Designing a minibinder against a bacterial S1 domain

A tyrosine stands on a loop at the binding site of the S1 motif domain of 4-hydroxy-3-methylbut-2-enyl diphosphate reductase from Fusobacterium nucleatum subsp. nucleatum. Beside it, the target's strands present a mixture of hydrophobic and charged side chains.

Target sequence: DDEIEGIVTKVLPYGAFVEIKPGVEGLVHISDFSWTKKKVNVADYVKEREKIKVRITDLHPEDRKLKLGIK

Starting minibinder, 78 residues: GEVITIEANGKKVTLVKDEDEYNTTYYQEDGESPFIINKYNTKTGYRLAKFDLKDRSLTYLKDDVSKDDAIEYIKKIL

Folding the sequences together gives this model.
């Protein structure tokens, strides 16, 4: 559960890709950008090439699975 | 924009293209576990991933493959 700085590489309707190391990306789910609203627009919170702090909430290298969150 | 329709095993997924200065991305807009095919524009290989909306986990399925190879893999696992 490490907090690290990543770079937003792509914004999608359901979240944002964040590169945390060269070639290693995870996706931060849209609900992590707002807890008080049922519908949000990811582009209102982050932009491509922006640096943001994320947490690695789960890492399974053998399953090639990665979970990222903001809190 | 451009779309890709993939049909196999009685299922159908549609990926939309989103291309910018750094990336060429084909992503599924709907579904519970959208597929995402992405490539940095400076490279020739694509990466195929699947994002589970409930689990909020991203799983890498294929790396450094052609777009057609990524599509064929999706067909195999639909």
């Amino acid at each position: 559960d490490d907090e690290i700085e990543g770079i937003v590489t792509k914004v999608l309707p359901y979240g944002a890709f964040v590169e945390i190391k060269p070639g290693v990306e995870g996706l931060v789910h849209i609900s992590d950008f707002s807890w008080t609203k049922k519908k949000v627009n990811v582009a209102d919170y982050v932009k491509e090439r922006e640096k943001i702090k994320v947490r690695i909430t789960d890492l399974h290298p053998e399953d090639r699975k990665l979970k990222l969150g903001i809190k | 924009g451009e779309v890709i329709t993939i049909e196999a095993n009685g299922k159908k997924v549609t990926l939309v293209k989103d291309e910018d200065e750094y990336n060429t991305t084909y992503y599924q807009e709907d579904g519970e576990s959208p597929f995402i095919i992405n490539k940095y524009n400076t490279k020739t290989g694509y990466r195929l991933a699947k994002f589970d909306l409930k689990d909020r986990s991203l799983t890498y399925l294929k790396d450094d493959v052609s777009k057609d190879d990524a599509i064929e893999y999706i067909k195999k696992i639909l």

All structures here are computed, and calculation rather than experiment decides whether a mutation strengthens binding, weakens it or leaves it alone.

At the start, binder residues Y27, P34, I36, F51 and L53 surround that tyrosine, target Y14. The binder's sixth strand pairs backbone to backbone with target R64 and L66. Each step mutates the template, meaning the best design so far. Target residues are always labelled as such, and all others belong to the binder.

1. R56A with D63N gives weaker predicted binding, so the starting design remains the template. Both positions lie on the sixth strand. Alanine still rests against target H29 but cannot reproduce arginine's hydrogen bond to target S31 or its salt bridge to target D32. Neutral N63 gives up the salt bridge to target R64, and backbone hydrogen bonds from D18 and Y60 also disappear. These polar losses probably matter, although neither mutation can be blamed alone.

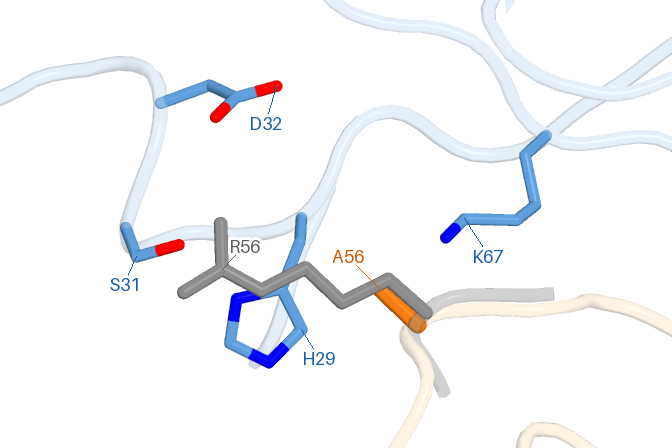
R56A, with the old side chain in gray, the new one in orange, and target H29, S31, D32 and K67 in blue. In every panel, a dashed line is a polar contact in that particular model; the text goes by what most predictions agree on, which may be fewer bonds.

2. D55E and R56K leave predicted binding about the same and are not kept. In the loop before the sixth strand, the longer E55 switches its salt bridge from target K67 to target K65. K56 retains the contacts with target H29 and S31 but not the bridge to target D32, which suggests that this bridge is dispensable.

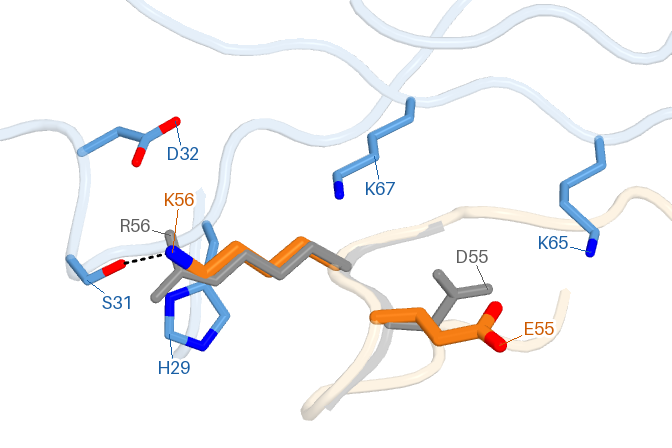
R56K and D55E beside target H29, S31, D32, K65 and K67.

3. With Y22N and R56Q, the design is level with the template by the score and does not replace it. Loop residue 22 trades contact with target R49 for a hydrogen bond to target E48. Q56 hydrogen-bonds to target H29 and S31, so a neutral polar side chain appears able to stand in for arginine.

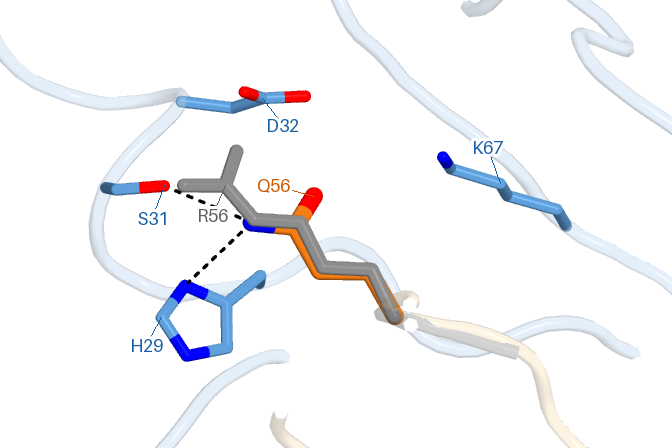
R56Q with target H29, S31, D32 and K67.

4. Y60F plus D63T makes no appreciable difference to predicted binding, and the template stands. Lacking the hydroxyl, F60 loses the hydrogen bond to the backbone of target E25, but it lies against target F17 and E25 and preserves the strand pairing. T63 only grazes target R64. The lost hydrogen bond and salt bridge may be minor, or offset by the new packing.

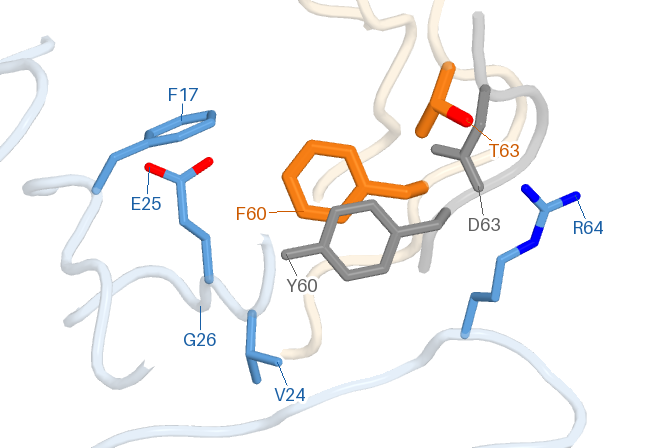
Y60F and D63T near target F17, E25 and R64.

5. Y22A and Q28L produce a poorer predicted binder and are discarded. Alanine is too short to replace the ring that lay against target R49. In another loop, residue 28 loses its backbone hydrogen bond to target Y14, and L53 also parts from that tyrosine. A looser fit around target Y14 is one plausible cause.

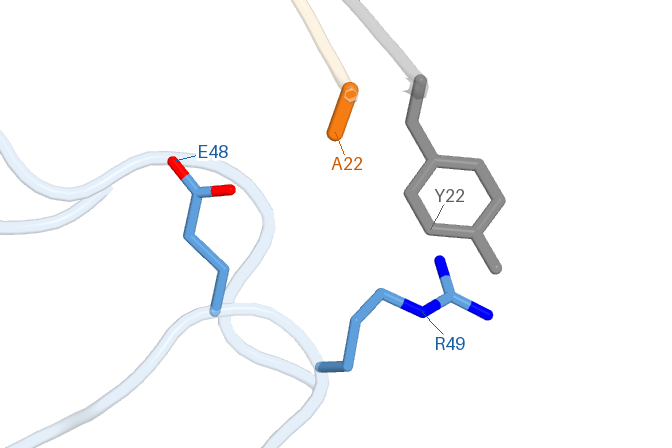
Y22A beside target E48 and R49.

6. Predicted binding holds steady with E19D and T59V, and neither is carried forward. Residue 19, on the second strand, goes from no lasting contact to a faint one with target K10. On the sixth strand, V59 settles against target K65, whose long hydrocarbon stem can suit a nonpolar neighbour. Meanwhile S57 loses contact with target K67, so small gains and losses may cancel.

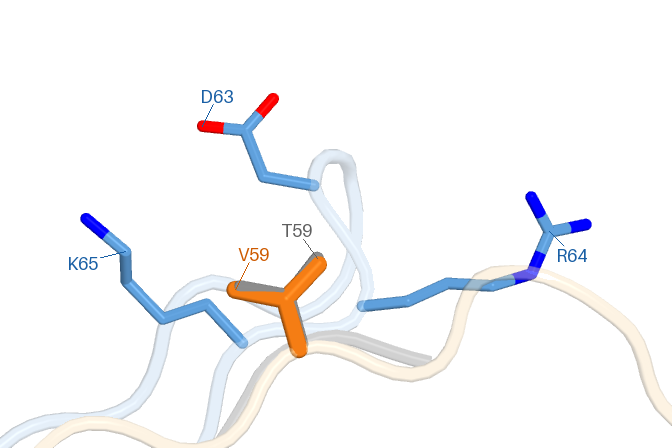
T59V with target D63, R64 and K65.

7. The pair R56N and L58Y is predicted to weaken binding and is dropped. The short N56 keeps contact with target H29 but no longer bonds to target S31 or D32. Y58 maintains the strand pairing and lies across target F17, E25 and G26, while F51 loses touch with target Y14. The larger ring may disturb nearby packing, though its effect cannot be separated from that of N56.

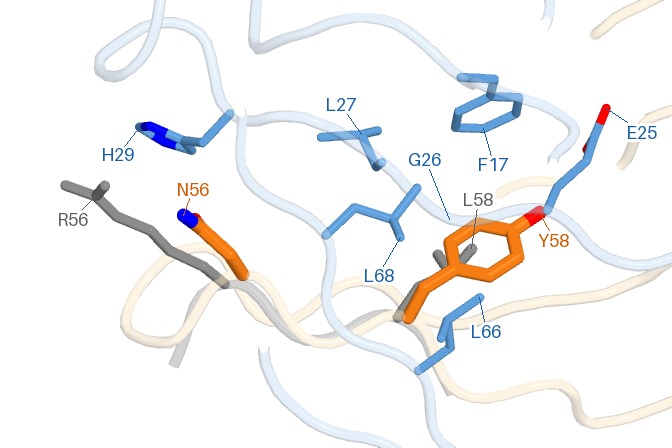
L58Y and R56N among target F17, E25, G26, H29 and L66.

8. Y40R with R56H gives stronger predicted binding, and this design becomes the template. On the fourth strand, Y40 offered a hydrogen bond to target E25, whereas R40 forms salt bridges with target E19 and E25 and leans on target T9. H56 stays against target H29 but gives up the bonds to target S31 and D32. A positive charge between acidic residues is the likelier source of the gain, although the mutations are not tested separately.

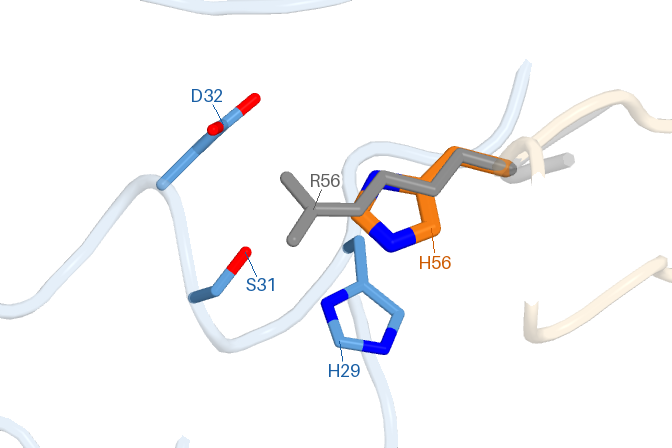
R56H beside target H29, S31 and D32.

9. A49H and D63V are predicted to boost binding, and both join the template. On the fifth strand, A49 made no lasting contact, but the histidine ring reaches target F17. V63 abandons the salt bridge with target R64. Better coverage of the target's aromatic ring may outweigh that loss, and valine's preference for strands could also help.

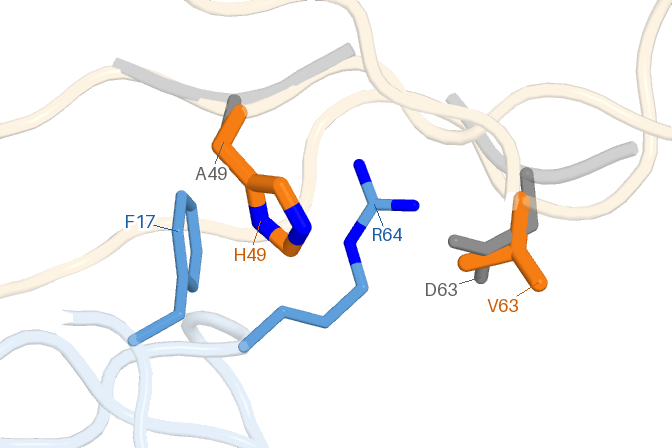
D63V and A49H with target F17 and R64.

10. L58I together with Y60R makes a far poorer predicted binder, leaving the template unchanged. I58 keeps leucine's contacts and adds packing against target L66. R60 hydrogen-bonds to the backbone of target G23 instead of target E25. The strand pairing survives, so the contacts do not readily explain so large a drop. Placing a positive charge near target R64 is one possible cost.

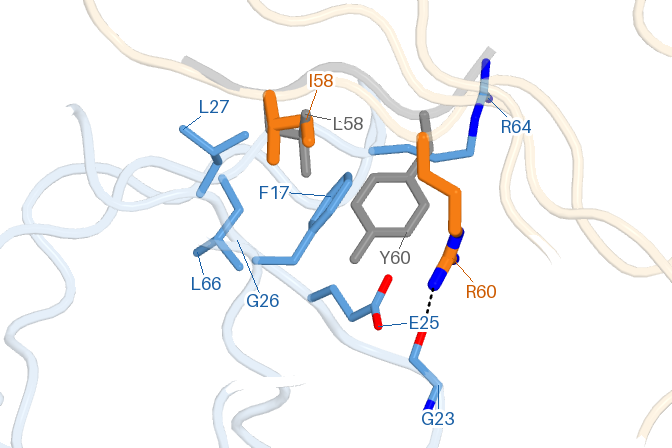
L58I and Y60R among target F17, G23, E25, R64 and L66.

11. The design carrying Y22S and Q28H is inferior by the score and is set aside. S22 gains hydrogen bonds to target E48 and R49, which tyrosine only brushes in this template. However, residue 28 loses its backbone bond to target Y14, P34 leaves that ring, and I36 leaves target L12. As in step 5, disturbance around the target's tyrosine may be responsible.

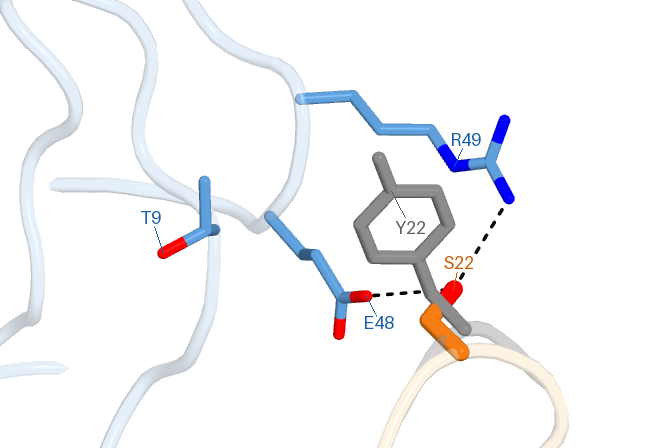
Y22S near target T9, E48 and R49.

12. L53E and Y60F are predicted to diminish binding and are not retained. Loop residue 53 exchanges hydrophobic contact with target Y14 for a hydrogen bond to target H29. F60 loses the hydroxyl's bond but lies against target E25 and R64. Because Y60F is tolerated in step 4, albeit in another background, suspicion falls mainly on replacing the leucine with a charged residue.

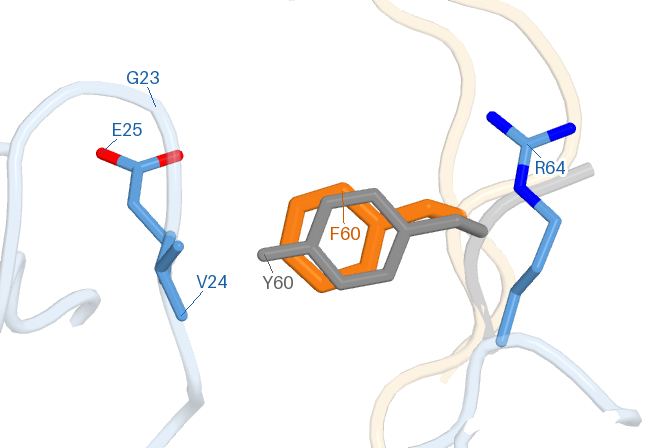
Y60F beside target G23, V24, E25 and R64.

13. With D20S and H56R, predicted binding is weaker, so the template stays. On the second strand, S20 replaces a potentially repulsive approach to target E48 with a hydrogen bond, but sacrifices the salt bridge to target K10. R56 recovers its bonds to target S31 and D32 while losing histidine's hydrogen bond to target H29. The charge pair with target K10 may be worth more than these gains, or histidine may simply suit position 56 better.

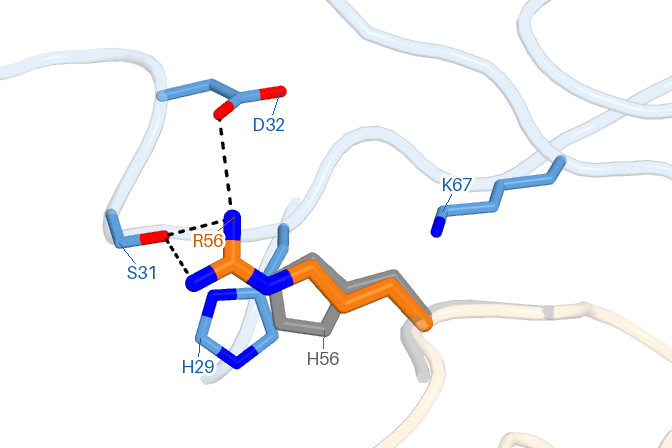
H56R with target H29, S31, D32 and K67.

14. R47T and Y60L yield a better predicted binder, which becomes the template. T47, on the fifth strand, drops the salt bridge to target E25, an acid that R40 still engages. L60 loses tyrosine's hydrogen bond but nestles against target R64 and keeps its backbone bonds. Elsewhere, T25 gains a hydrogen bond to target K10. The contacts give no clear explanation, though removing R47 might relieve crowding of positive charges around target E25.

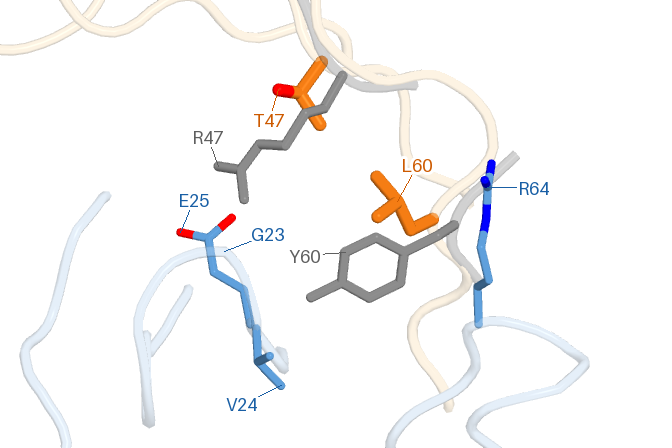
Y60L and R47T near target G23, V24, E25 and R64.

15. Q28M with L60R is predicted to weaken binding, and neither is adopted. M28 preserves the backbone hydrogen bond to target Y14. R60 reaches the backbone of target G23 but brings its charge close to target R64. Repulsion is a reasonable inference, consistent with step 10, although arginine has a partner mutation both times.

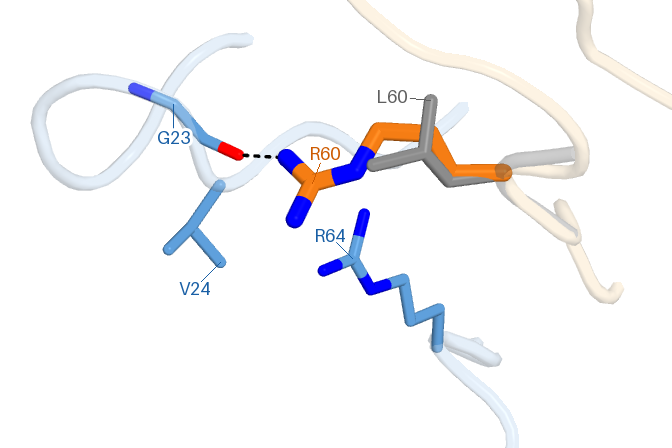
L60R beside target G23, V24 and R64.

16. Predicted binding is much weaker with R40L and H56D, and the template is retained. Leucine cannot form the salt bridges to target E19 and E25 and finds no other lasting contact. D56 still touches target H29, but puts an acid in the neighbourhood of target D32. Both mutations may cost something, and the result supports the reading of R40 in step 8.

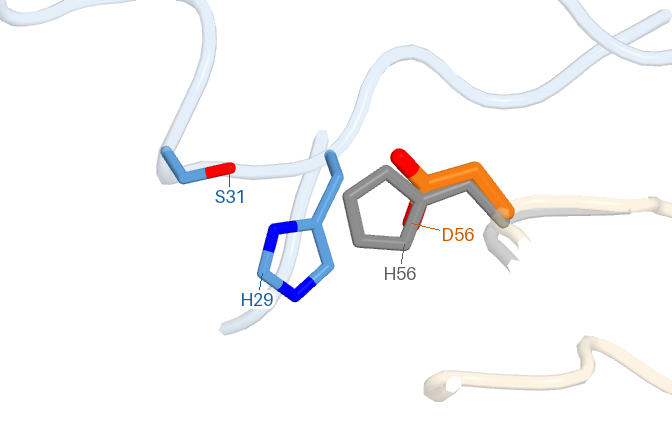
H56D with target H29 and S31.

17. I36V and K62D leave predicted binding essentially unchanged and are not taken up. On the fourth strand, the smaller valine still covers target L12 and F17. K62, on the sixth, only skims target R64, and aspartate makes no lasting contact there, which may explain why reversing the charge matters so little.

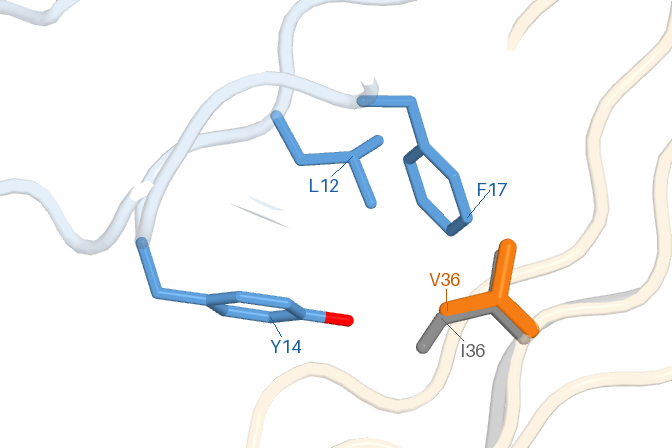
I36V beside target L12, Y14 and F17.

18. The combination of Y27E and L60Y is far inferior by the score and is rejected. On the third strand, the ring of Y27 spans target L12, P13 and Y14, whereas glutamate hardly meets them. Q28 also loses its backbone bond to target Y14. Y60 regains its bond to the backbone of target E25. Since earlier templates accommodate Y60, exchanging a ring for a charge over a hydrophobic patch is probably the larger cost.

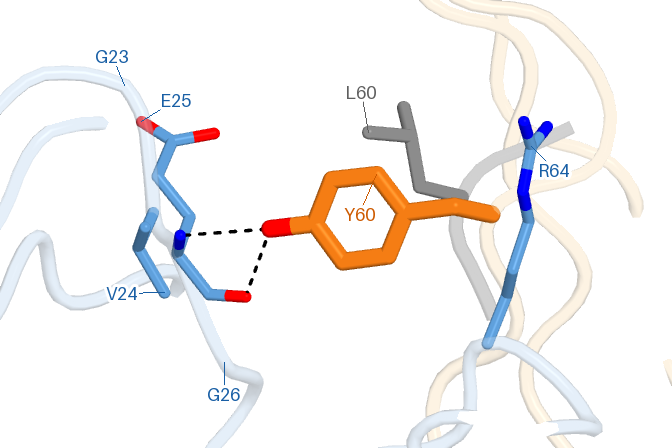
L60Y with target G23, V24, E25, G26 and R64.

The best design overall comes from step 14. It carries Y40R, R47T, A49H, R56H, Y60L and D63V, and its predicted binding is far stronger than that of the starting design, with a confidently modelled interface.

Final sequence: GEVITIEANGKKVTLVKDEDEYNTTYYQEDGESPFIINKRNTKTGYTLHKFDLKDHSLTLLKVDVSKDDAIEYIKKIL

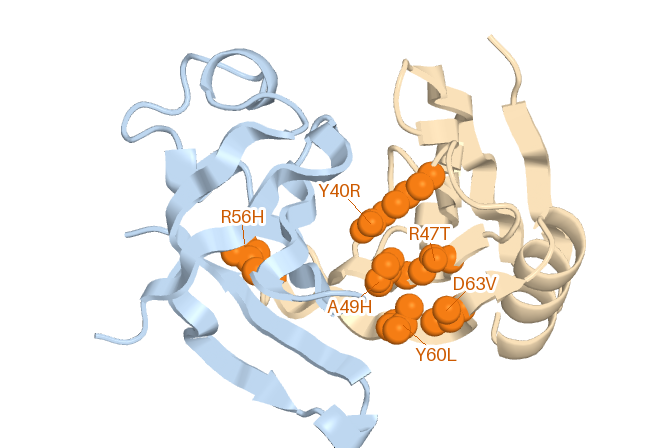
The final complex, with the target in pale blue, the binder in pale orange and side chains that differ from the start as orange spheres.

Because the mutations come in pairs, the preferences of single positions remain inferences. The predictions favor a hydrophobic centre: an aromatic residue at 27 over target L12, P13 and Y14, with P34, F51 and L53 around the same tyrosine and the backbone of residue 28 bonded to it. Isoleucine or valine at 36, histidine at 49 and leucine at 58 cover target F17. Residues 58 and 60 pair their backbones with target L66 and R64, and position 60 appears to suit an uncharged side chain such as leucine.

Around this centre, the predictions favor complementary charges, with arginine at 40 facing target E19 and E25, and aspartates at 18 and 20 facing target K10. Position 56 accepts several polar side chains against target H29, and the salt bridges from 47, 56 and 63 appear expendable. The changes to avoid are acids at 27, 53 and perhaps 56, arginine at 60, removal of the charge at 20 or 40, and loop mutations that loosen the hold on target Y14.